Edits to an antibody Fv against a GIY-YIG domain-containing protein

The target is a GIY-YIG domain-containing protein from the Patescibacteria group.

Target sequence: MFYVYILRTTANTLYSGQTNNLKRRVEEHATLGGRASKYIKRFLGCKLVYYEIWPTRSKAMRREIELKKLSHIEKETLIKQNQIPLTNF

Starting heavy and light chains, each numbered sequentially: VH: QVQLVQSGAEVKKPGSSVKVSCKASGGSFSYYYYSWVRQAPGQGLEWMGGIIPAFDTINYAQKFQGRVTITADESTSTAYMELSSLRSEDTAVYYCARKGHYPDSDSSGPKTYFQIWGQGTTVTVSS VL: QSALTQPASVSASPGQSITISCTGTSSDIGGYNSVSWYQQHPGKAPKLLIFDVSKRESGVSHRFSGSKSGNTASLTISGLQAEDEADYYCSSRNDNGEFVFGTGTKVTVL

The two are predicted to dock like this:
Amino acid sequence: MFYVYILRTTANTLYSGQTNNLKRRVEEHATLGGRASKYIKRFLGCKLVYYEIWPTRSKAMRREIELKKLSHIEKETLIKQNQIPLTNF
Amino acid sequence: QVQLVQSGAEVKKPGSSVKVSCKASGGSFSYYYYSWVRQAPGQGLEWMGGIIPAFDTINYAQKFQGRVTITADESTSTAYMELSSLRSEDTAVYYCARKGHYPDSDSSGPKTYFQIWGQGTTVTVSS
Amino acid sequence: QSALTQPASVSASPGQSITISCTGTSSDIGGYNSVSWYQQHPGKAPKLLIFDVSKRESGVSHRFSGSKSGNTASLTISGLQAEDEADYYCSSRNDNGEFVFGTGTKVTVL
């Protein structure tokens, strides 16, 4: 299984990513360690606010490209319409 | 593909608790949302709450807050619902249900619907 | 919070069309495109028919269609058949992060 996700930073910006291990990847970002993305390292923290489950890497990668093209408002709409209420770890 | 198999029927006394299990088989478990929905005899469906096992993200319907406990065990791919302080009006069929996922390239955005249902567990509360 | 309002029963003859309403508020149906519809035969678990307001689940007859206007969603069954005699429930997300079901509609095929 592959995952496409959105993180919200402490500056209220939205970061999109793709992974095969969602929990580990979110933990890597949250610790702000060497494995966190360069973008996420610029902030004091982040939380998971959205994710999707995809059967293949190619579908997840294609979806990640689509998410990265969305405006901030479009991503906020997607998060609001998410019917899984997420709380950060 | 994924099947949800629930524990058997139970008869309980008022004031006791019941714990119903919901085992997922034939697919992955941990990142899906598992909900509990009940139906009293001759009545409609009522959402009780749900869980994302991987994150231990638990939501309760306001009506059941304080009486319901929802848990999951990733090692056995099993979700649980425990209802305490049982009353006769808690007599119902209790269903577990899993939300849908993004199946293919034709899907975009999140999907929120109860696609996969367990067979139901009858709980009878009688004095 | 409150259950979504559906008519208690609807009946029609085979071959006719029926529409089941599902009325909520701006805090559920009005604010979210998450309306789903379930069919339930006696003694069976609910079965998903419609999701995301108007999308049919795989294997569901195109005689079933869904729509929404304002705070009211609708399920239409065209070409009514005997096997359509069942209970029907709508559902939506609300602003509290809950999933709310409708009161249910019994469809009787005359």
């Amino acid at each position: 299984m592959f995952y496409v996700y959105i993180l919200r930073t402490t500056a209220n910006t939205l970061y999109s990513g793709q992974t095969n291990n969602l929990k580990r990847r979110v933990e890597e970002h949250a610790t702000l360690g060497g494995r966190a993305s360069k973008y996420i390292k610029r902030f004091l923290g982040c939380k998971l606010v959205y994710y999707e489950i995809w059967p293949t890497r190619s579908k997840a990668m294609r979806r990640e490209i689509e998410l990265k093209k969305l405006s901030h408002i479009e991503k906020e709409t997607l998060i609001k319409q998410n019917q899984i209420p997420l709380t950060n770890f | 593909q994924v099947q949800l198999v629930q524990s058997g029927a139970e008869v309980k006394k008022p004031g006791s608790s019941v714990k119903v299990s919901c085992k997922a088989s034939g697919g992955s478990f941990s990142y899906y949302y598992y909900s509990w929905v009940r139906q009293a005899p001759g009545q409609g469906l009522e959402w009780m709450g749900g869980i994302i096992p991987a994150f231990d993200t638990i939501n309760y319907a306001q009506k059941f807050q304080g009486r319901v406990t929802i848990t999951a065990d990733e090692s056995t791919s099993t979700a649980y619902m425990e209802l305490s302080s049982l009353r006769s009006e808690d007599t119902a069929v209790y269903y577990c249900a899993r939300k849908g996922h993004y199946p293919d390239s034709d899907s975009s955005g999140p999907k929120t619907y109860f696609q996969i249902w367990g067979q139901g567990t009858t709980v009878t509360v009688s004095s | 919070q409150s259950a979504l309002t559906q008519p208690a029963s609807v009946s029609a003859s085979p071959g006719q069309s029926i529409t089941i309403s599902c009325t909520g508020t701006s805090s559920d149906i009005g604010g979210y495109n998450s309306v789903s519809w379930y069919q339930q035969h006696p003694g069976k678990a609910p079965k998903l028919l419609i999701f995301d307001v108007s999308k049919r689940e795989s294997g569901v007859s195109h005689r079933f269609s869904g729509s929404k206007s304002g705070n009211t969603a609708s399920l239409t069954i065209s070409g009514l058949q005997a096997e359509d005699e069942a209970d029907y429930y709508c559902s939506s997300r609300n602003d509290n992060g809950e999933f709310v079901f409708g009161t249910g509609t019994k469809v009787t095929v005359l």

All structures and binding outcomes described here were predicted by computation, and none was measured in an assay.

1. The starting design served as the parent, the best design so far. The first mutant changed heavy tyrosine 31 to phenylalanine and heavy asparagine 59 to valine. Tyr31, in CDR-H1, lay against target Tyr3, Leu22 and Lys23 and hydrogen-bonded to the Lys23 backbone; Asn59, in CDR-H2, touched target Pro85. The mutant came out level in the prediction, and the parent stayed. Phe31 kept the packing but lost that bond, while Val59 made no lasting contact. The ring at position 31 seemed to matter more than its hydroxyl.

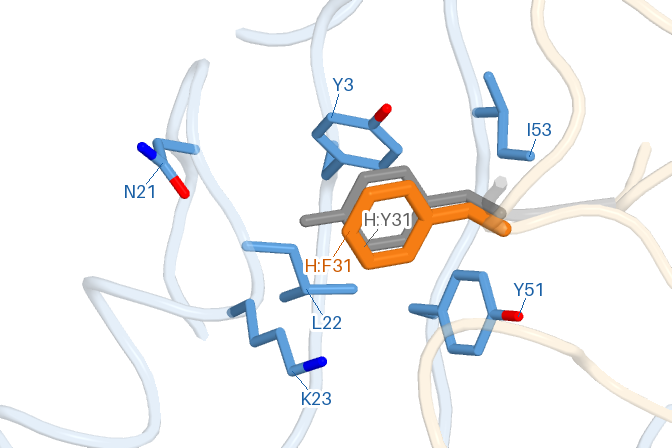
Heavy tyrosine 31 to phenylalanine near target Tyr3, Leu22 and Lys23, with the old side chain gray, the new one orange and target residues blue. Dashes in these pictures mark polar contacts in a single prediction; the text counts only contacts that most of the models share.

2. Heavy alanine 54 was changed to asparagine and heavy lysine 99 to aspartate. The backbone of Ala54, in CDR-H2, hydrogen-bonded to target Lys23, and Lys99, in CDR-H3, rested on target Gln83 and Ile84. This pair fell far behind in the prediction and was dropped. No reliable binding arrangement emerged. Crowding at position 54 or the shorter, oppositely charged side chain at 99 could have been responsible.

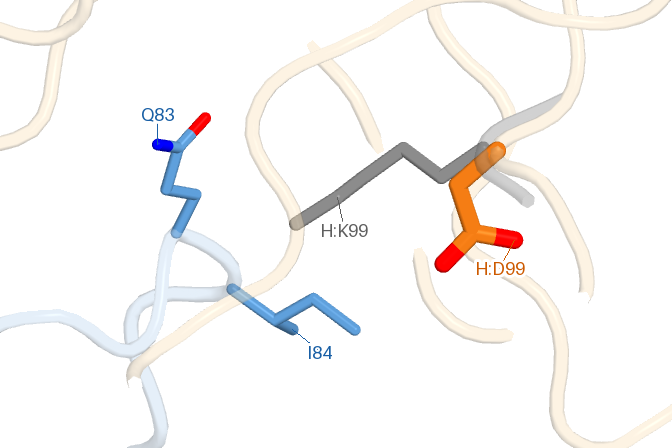
Heavy lysine 99 to aspartate, overlaid on the parent's pose beside target Gln83 and Ile84.

3. Heavy glycine 109, a CDR-H3 residue that grazed target Tyr50, Glu52, Arg63 and Leu78, was changed to tyrosine. The prediction showed a tie, leaving the parent in place. Tyr109 only brushed target Arg63 and Leu78, so the added ring apparently found no snug site.

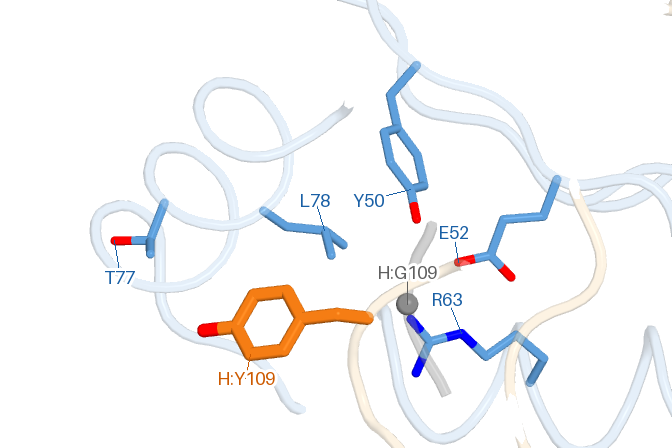
Heavy glycine 109 to tyrosine, with target Tyr50, Glu52, Arg63 and Leu78.

4. In CDR-L3, light phenylalanine 99 was changed to methionine, removing a ring that leaned on target Gln83. The mutant finished even with the parent in the prediction and was not kept. Met99 scarcely reached Gln83, and heavy Tyr102 lost contact with target Trp54. Neither contact appeared essential.

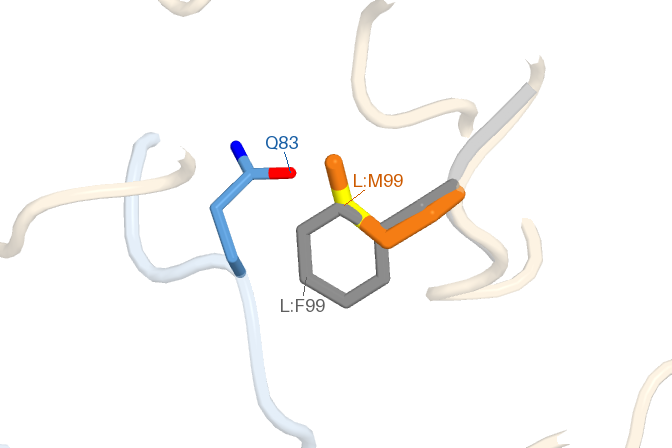
Light phenylalanine 99 to methionine beside target Gln83.

5. This mutant combined heavy tyrosine 102 to phenylalanine with light phenylalanine 99 to tyrosine. Heavy Tyr102, in CDR-H3, covered the target strand residues Ile53 and Trp54, while light Phe99 met target Gln83. It came out neither ahead nor behind in the prediction, so the parent remained. Neither new ring held a stable contact, suggesting that the rest of the interface could compensate.

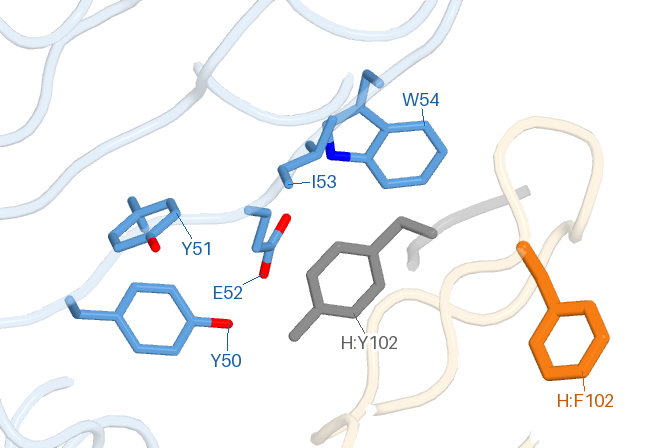
Heavy tyrosine 102 to phenylalanine along target Tyr50 to Trp54.

6. Heavy serine 28, which sat in CDR-H1 just within reach of target Met1, was changed to alanine. Predicted binding was essentially unchanged, and the edit was set aside. Ala28 grazed Met1 in the same way, so the hydroxyl probably contributed little.

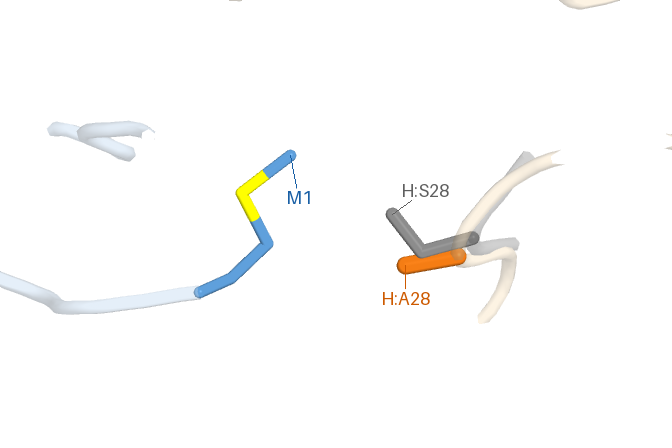
Heavy serine 28 to alanine near target Met1.

7. Light serine 34 was changed to glycine. This CDR-L1 serine lay against target Gln83. The prediction put the mutant on a par with the parent, which was retained. Gly34 gave up the contact, perhaps cheaply because other binder residues also surrounded Gln83.

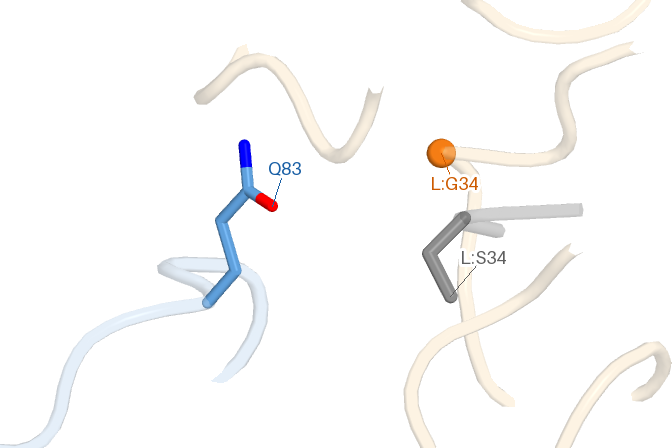
Light serine 34 to glycine beside target Gln83.

8. Light arginine 93 was changed to leucine. From CDR-L3, the arginine hydrogen-bonded to the backbone of target Asn82 and pressed against Asn82 and Gln83. The result was a draw in the prediction, and the parent stood. Leu93 touched only Gln83, and light Gly31 lost its backbone bond to target Gln81. Such bonds may have been worth little because water could replace them.

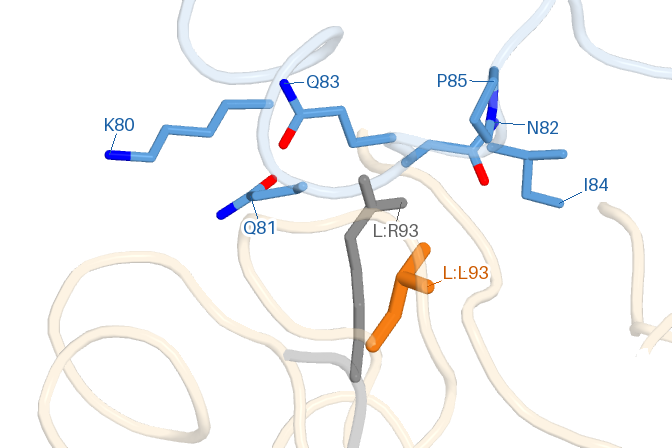
Light arginine 93 to leucine beside target Lys80 to Pro85.

9. Heavy tyrosine 31 was changed to arginine. Besides its contacts with target Tyr3, Leu22 and Lys23, the tyrosine bonded through its backbone to target Tyr51. The mutant came out far behind in the prediction and was discarded. It had no dependable pose. Since phenylalanine had been tolerated, the likely cause was trading an aromatic ring for a flexible, positive side chain next to target Leu22 and Lys23.

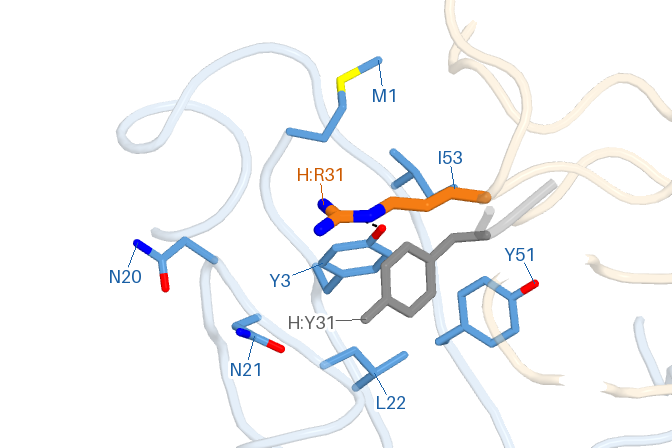
Heavy tyrosine 31 to arginine among target Tyr3, Leu22, Tyr51 and Ile53.

10. Heavy serine 105, in CDR-H3 and without a lasting target contact, was changed to proline. The prediction scarcely moved, and the parent was kept. Pro105 also stayed clear of the target, and the loop seemed to accept a stiffer backbone here.

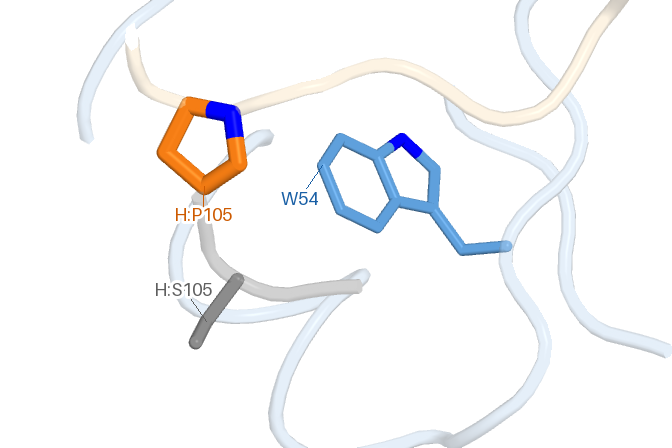
Heavy serine 105 to proline near target Trp54, with the parent overlaid on the mutant's pose.

11. Heavy isoleucine 52 was changed to proline. Its branched side chain, in CDR-H2, bridged target Tyr51 and Ile84. In the prediction this mutant trailed by a wide margin, and it was rejected. It could not be placed on the target with confidence. Proline may have removed hydrophobic packing, distorted the loop carrying heavy Ala54 and Phe55, or both.

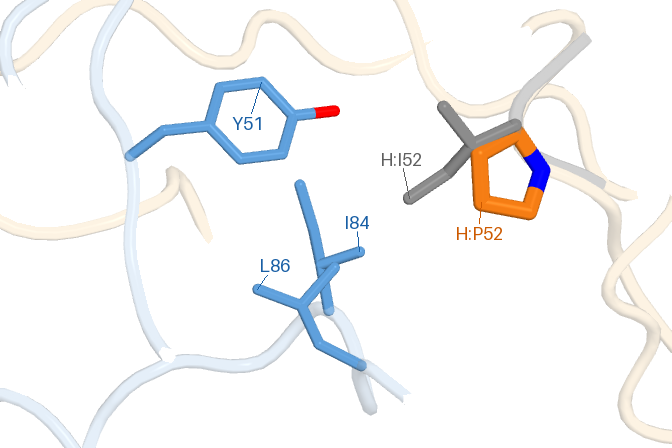
Heavy isoleucine 52 to proline, overlaid on the parent's pose near target Tyr51, Ile84 and Leu86.

12. Heavy tyrosine 113, a CDR-H3 residue with no stable hold on the target, was changed to isoleucine. The mutant came out ahead in the prediction and became the parent. Ile113 rested on target Ile84 and hydrogen-bonded through its backbone to target Gln83. Heavy Tyr102 gained bonds to target Glu52 and the Ile53 backbone, heavy His101 reached target Met1, and heavy Pro110 left target Tyr50 and Asn82. The smaller, branched side chain probably let CDR-H3 settle differently against the target.

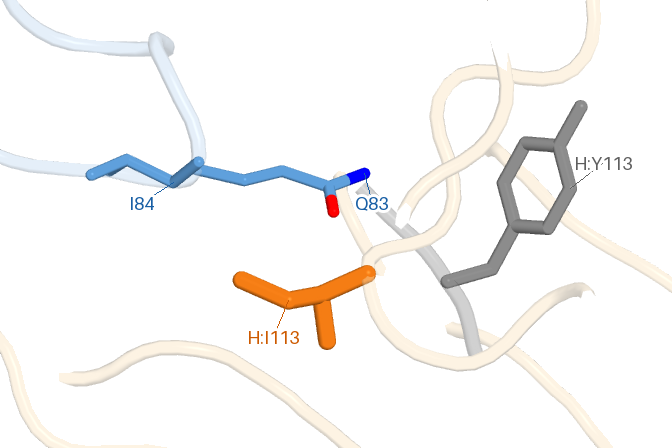
Heavy tyrosine 113 to isoleucine beside target Gln83 and Ile84.

13. Heavy tyrosine 31 to arginine was tried again, now with heavy Ile113 present. Tyr31 still nestled against target Tyr3, Leu22 and Lys23. Once more the edit landed far behind in the prediction and was dropped. No trustworthy pose was found, suggesting that the altered CDR-H3 could not make up for the missing ring.

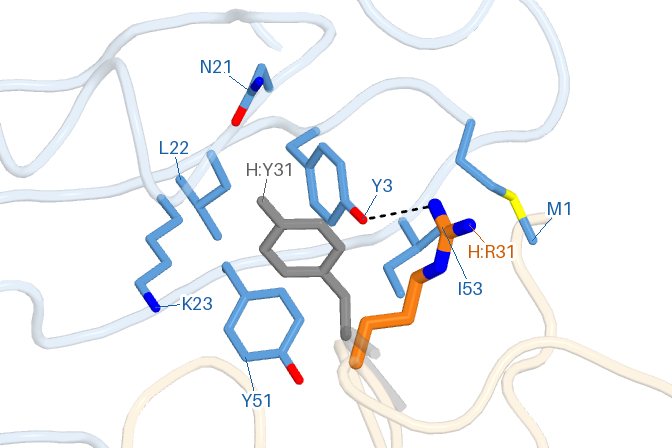
Heavy tyrosine 31 to arginine among target Tyr3, Leu22, Lys23 and Tyr51.

14. Heavy lysine 99 was changed to serine and heavy proline 103 to leucine, both in CDR-H3. Lys99 lay on target Gln83 and Ile84, while Pro103 skimmed target Trp54, Pro55 and Lys59. The prediction left the mutant far behind, and the parent stayed. Its position on the target was uncertain. Both mutants lacking Lys99 had fared badly, hinting that its length or charge mattered, but here the lost rigidity of proline was another possible cause.

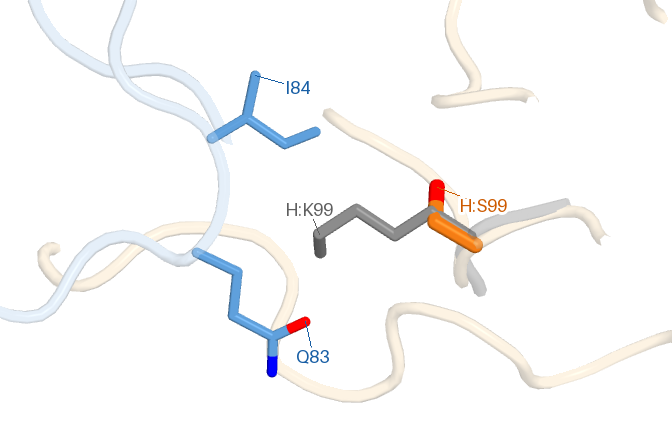
Heavy lysine 99 to serine, overlaid on the parent's pose beside target Gln83 and Ile84.

15. Light aspartate 95, in CDR-L3 and making no persistent target contact, was changed to glutamine. Mutant and parent were about equal in the prediction, and the edit was not adopted. Gln95 remained unengaged. Contacts shifted elsewhere: heavy Thr57 met target Thr87, for example, while heavy Ile52 left target Tyr51. The charge at light position 95 seemed unimportant.

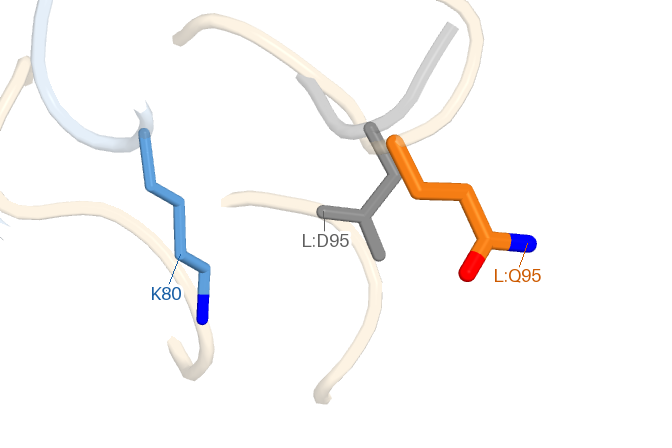
Light aspartate 95 to glutamine near target Lys80.

16. Heavy phenylalanine 55 was changed to valine and light phenylalanine 99 to threonine. Heavy Phe55, in CDR-H2, fitted among target Leu22, Lys23, Leu48 and Phe89; light Phe99 touched target Gln83. Far behind in the prediction, the mutant was discarded. The binder shifted, Val55 retained only Phe89, Thr99 had no firm contact, and heavy Tyr31 lost its packing against target Lys23. Valine was probably too short to span this largely hydrophobic patch. Light position 99 had tolerated other replacements, although threonine was never tested alone.

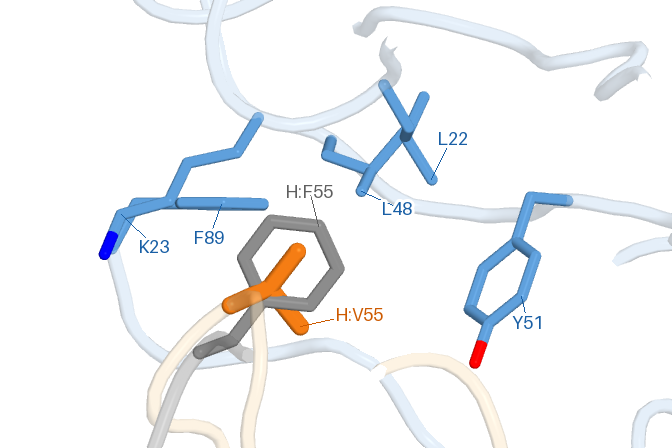
Heavy phenylalanine 55 to valine among target Leu22, Lys23, Leu48, Tyr51 and Phe89.

17. Heavy aspartate 106 was changed to glutamine and heavy proline 110 to alanine. Neither CDR-H3 residue held a stable target contact in the parent. Together the edits came out ahead in the prediction, and both were carried forward. The new residues stayed off the target too, but heavy Tyr33 reached target Pro85, heavy Phe114 met target Gln83, and heavy Lys99 left target Ile84 and hydrogen-bonded to Gln83. Heavy His101 lost target Met1, and heavy Tyr102 lost its bond to target Glu52. Removing a charge and a rigid proline may have let the loop readjust, though neither edit could be credited separately.

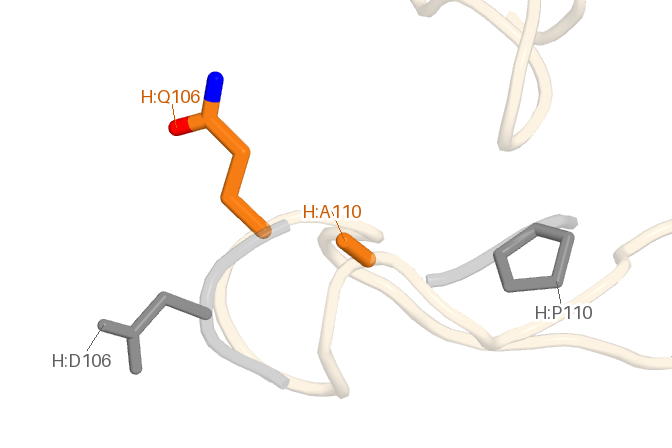
Heavy proline 110 to alanine and aspartate 106 to glutamine, with the parent overlaid on the mutant's pose and no target residue near enough to draw.

18. Heavy serine 28 was changed to glycine and heavy threonine 112 to asparagine. Ser28 brushed target Met1, and Thr112, in CDR-H3, no longer had a firm contact. The mutant came out behind in the prediction, so the parent was retained. Neither new residue engaged the target, and heavy Ile113 replaced heavy Phe114 against target Gln83. These contacts did not clearly explain the decline; altered loop flexibility was one possibility.

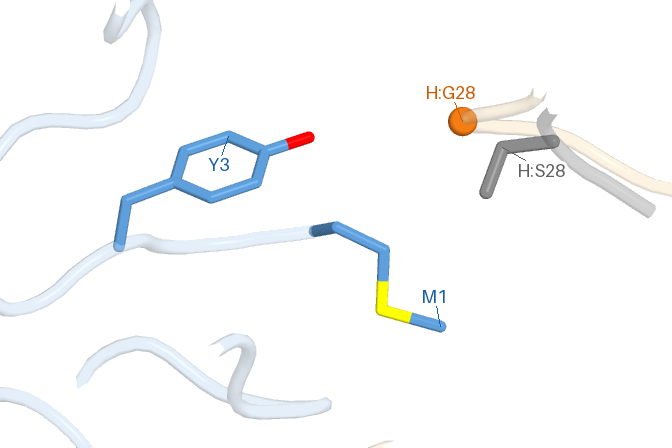
Heavy serine 28 to glycine near target Met1 and Tyr3.

The best design was mutant 17, carrying heavy tyrosine 113 to isoleucine, aspartate 106 to glutamine and proline 110 to alanine. It came out ahead of the starting design in the prediction, and its interface was modelled with moderate confidence.

Final heavy and light chains: VH: QVQLVQSGAEVKKPGSSVKVSCKASGGSFSYYYYSWVRQAPGQGLEWMGGIIPAFDTINYAQKFQGRVTITADESTSTAYMELSSLRSEDTAVYYCARKGHYPDSQSSGAKTIFQIWGQGTTVTVSS VL: QSALTQPASVSASPGQSITISCTGTSSDIGGYNSVSWYQQHPGKAPKLLIFDVSKRESGVSHRFSGSKSGNTASLTISGLQAEDEADYYCSSRNDNGEFVFGTGTKVTVL

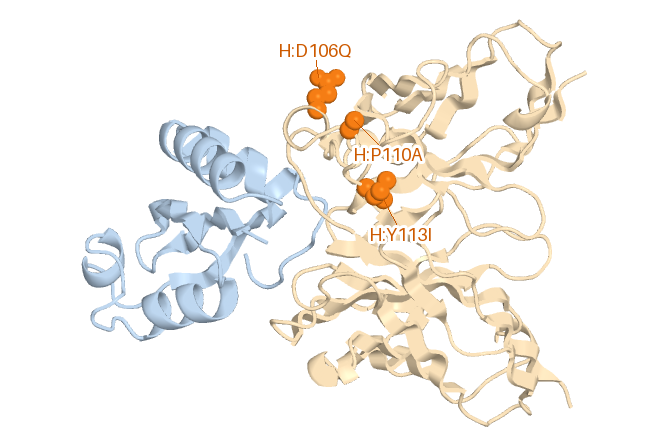
The final complex, with the target pale blue, the binder pale orange and side chains that differ from the start as orange spheres.

For this target, the predictions favored hydrophobic coverage by the heavy chain. That meant an aromatic ring at heavy 31 against target Tyr3, Leu22 and Lys23, a branched aliphatic side chain at heavy 52 between target Tyr51 and Ile84, and probably a large hydrophobic ring at heavy 55 beside target Leu22 and Leu48. Target Gln83 drew hydrogen bonds from heavy Lys99 and light Ser34 and Asp52 in the final model, and keeping the lysine appeared prudent.

The predicted gains came from CDR-H3: isoleucine at heavy 113, then glutamine at 106 with alanine at 110. None held a steady target contact in the final model, so they probably acted through loop shape. The light-chain positions tested singly were tolerant.

The predictions disfavored arginine at heavy 31 and proline at heavy 52. They also argued against shortening heavy Lys99 or Phe55, and against pairing heavy Gly28 with Asn112, although that evidence came only from double mutants.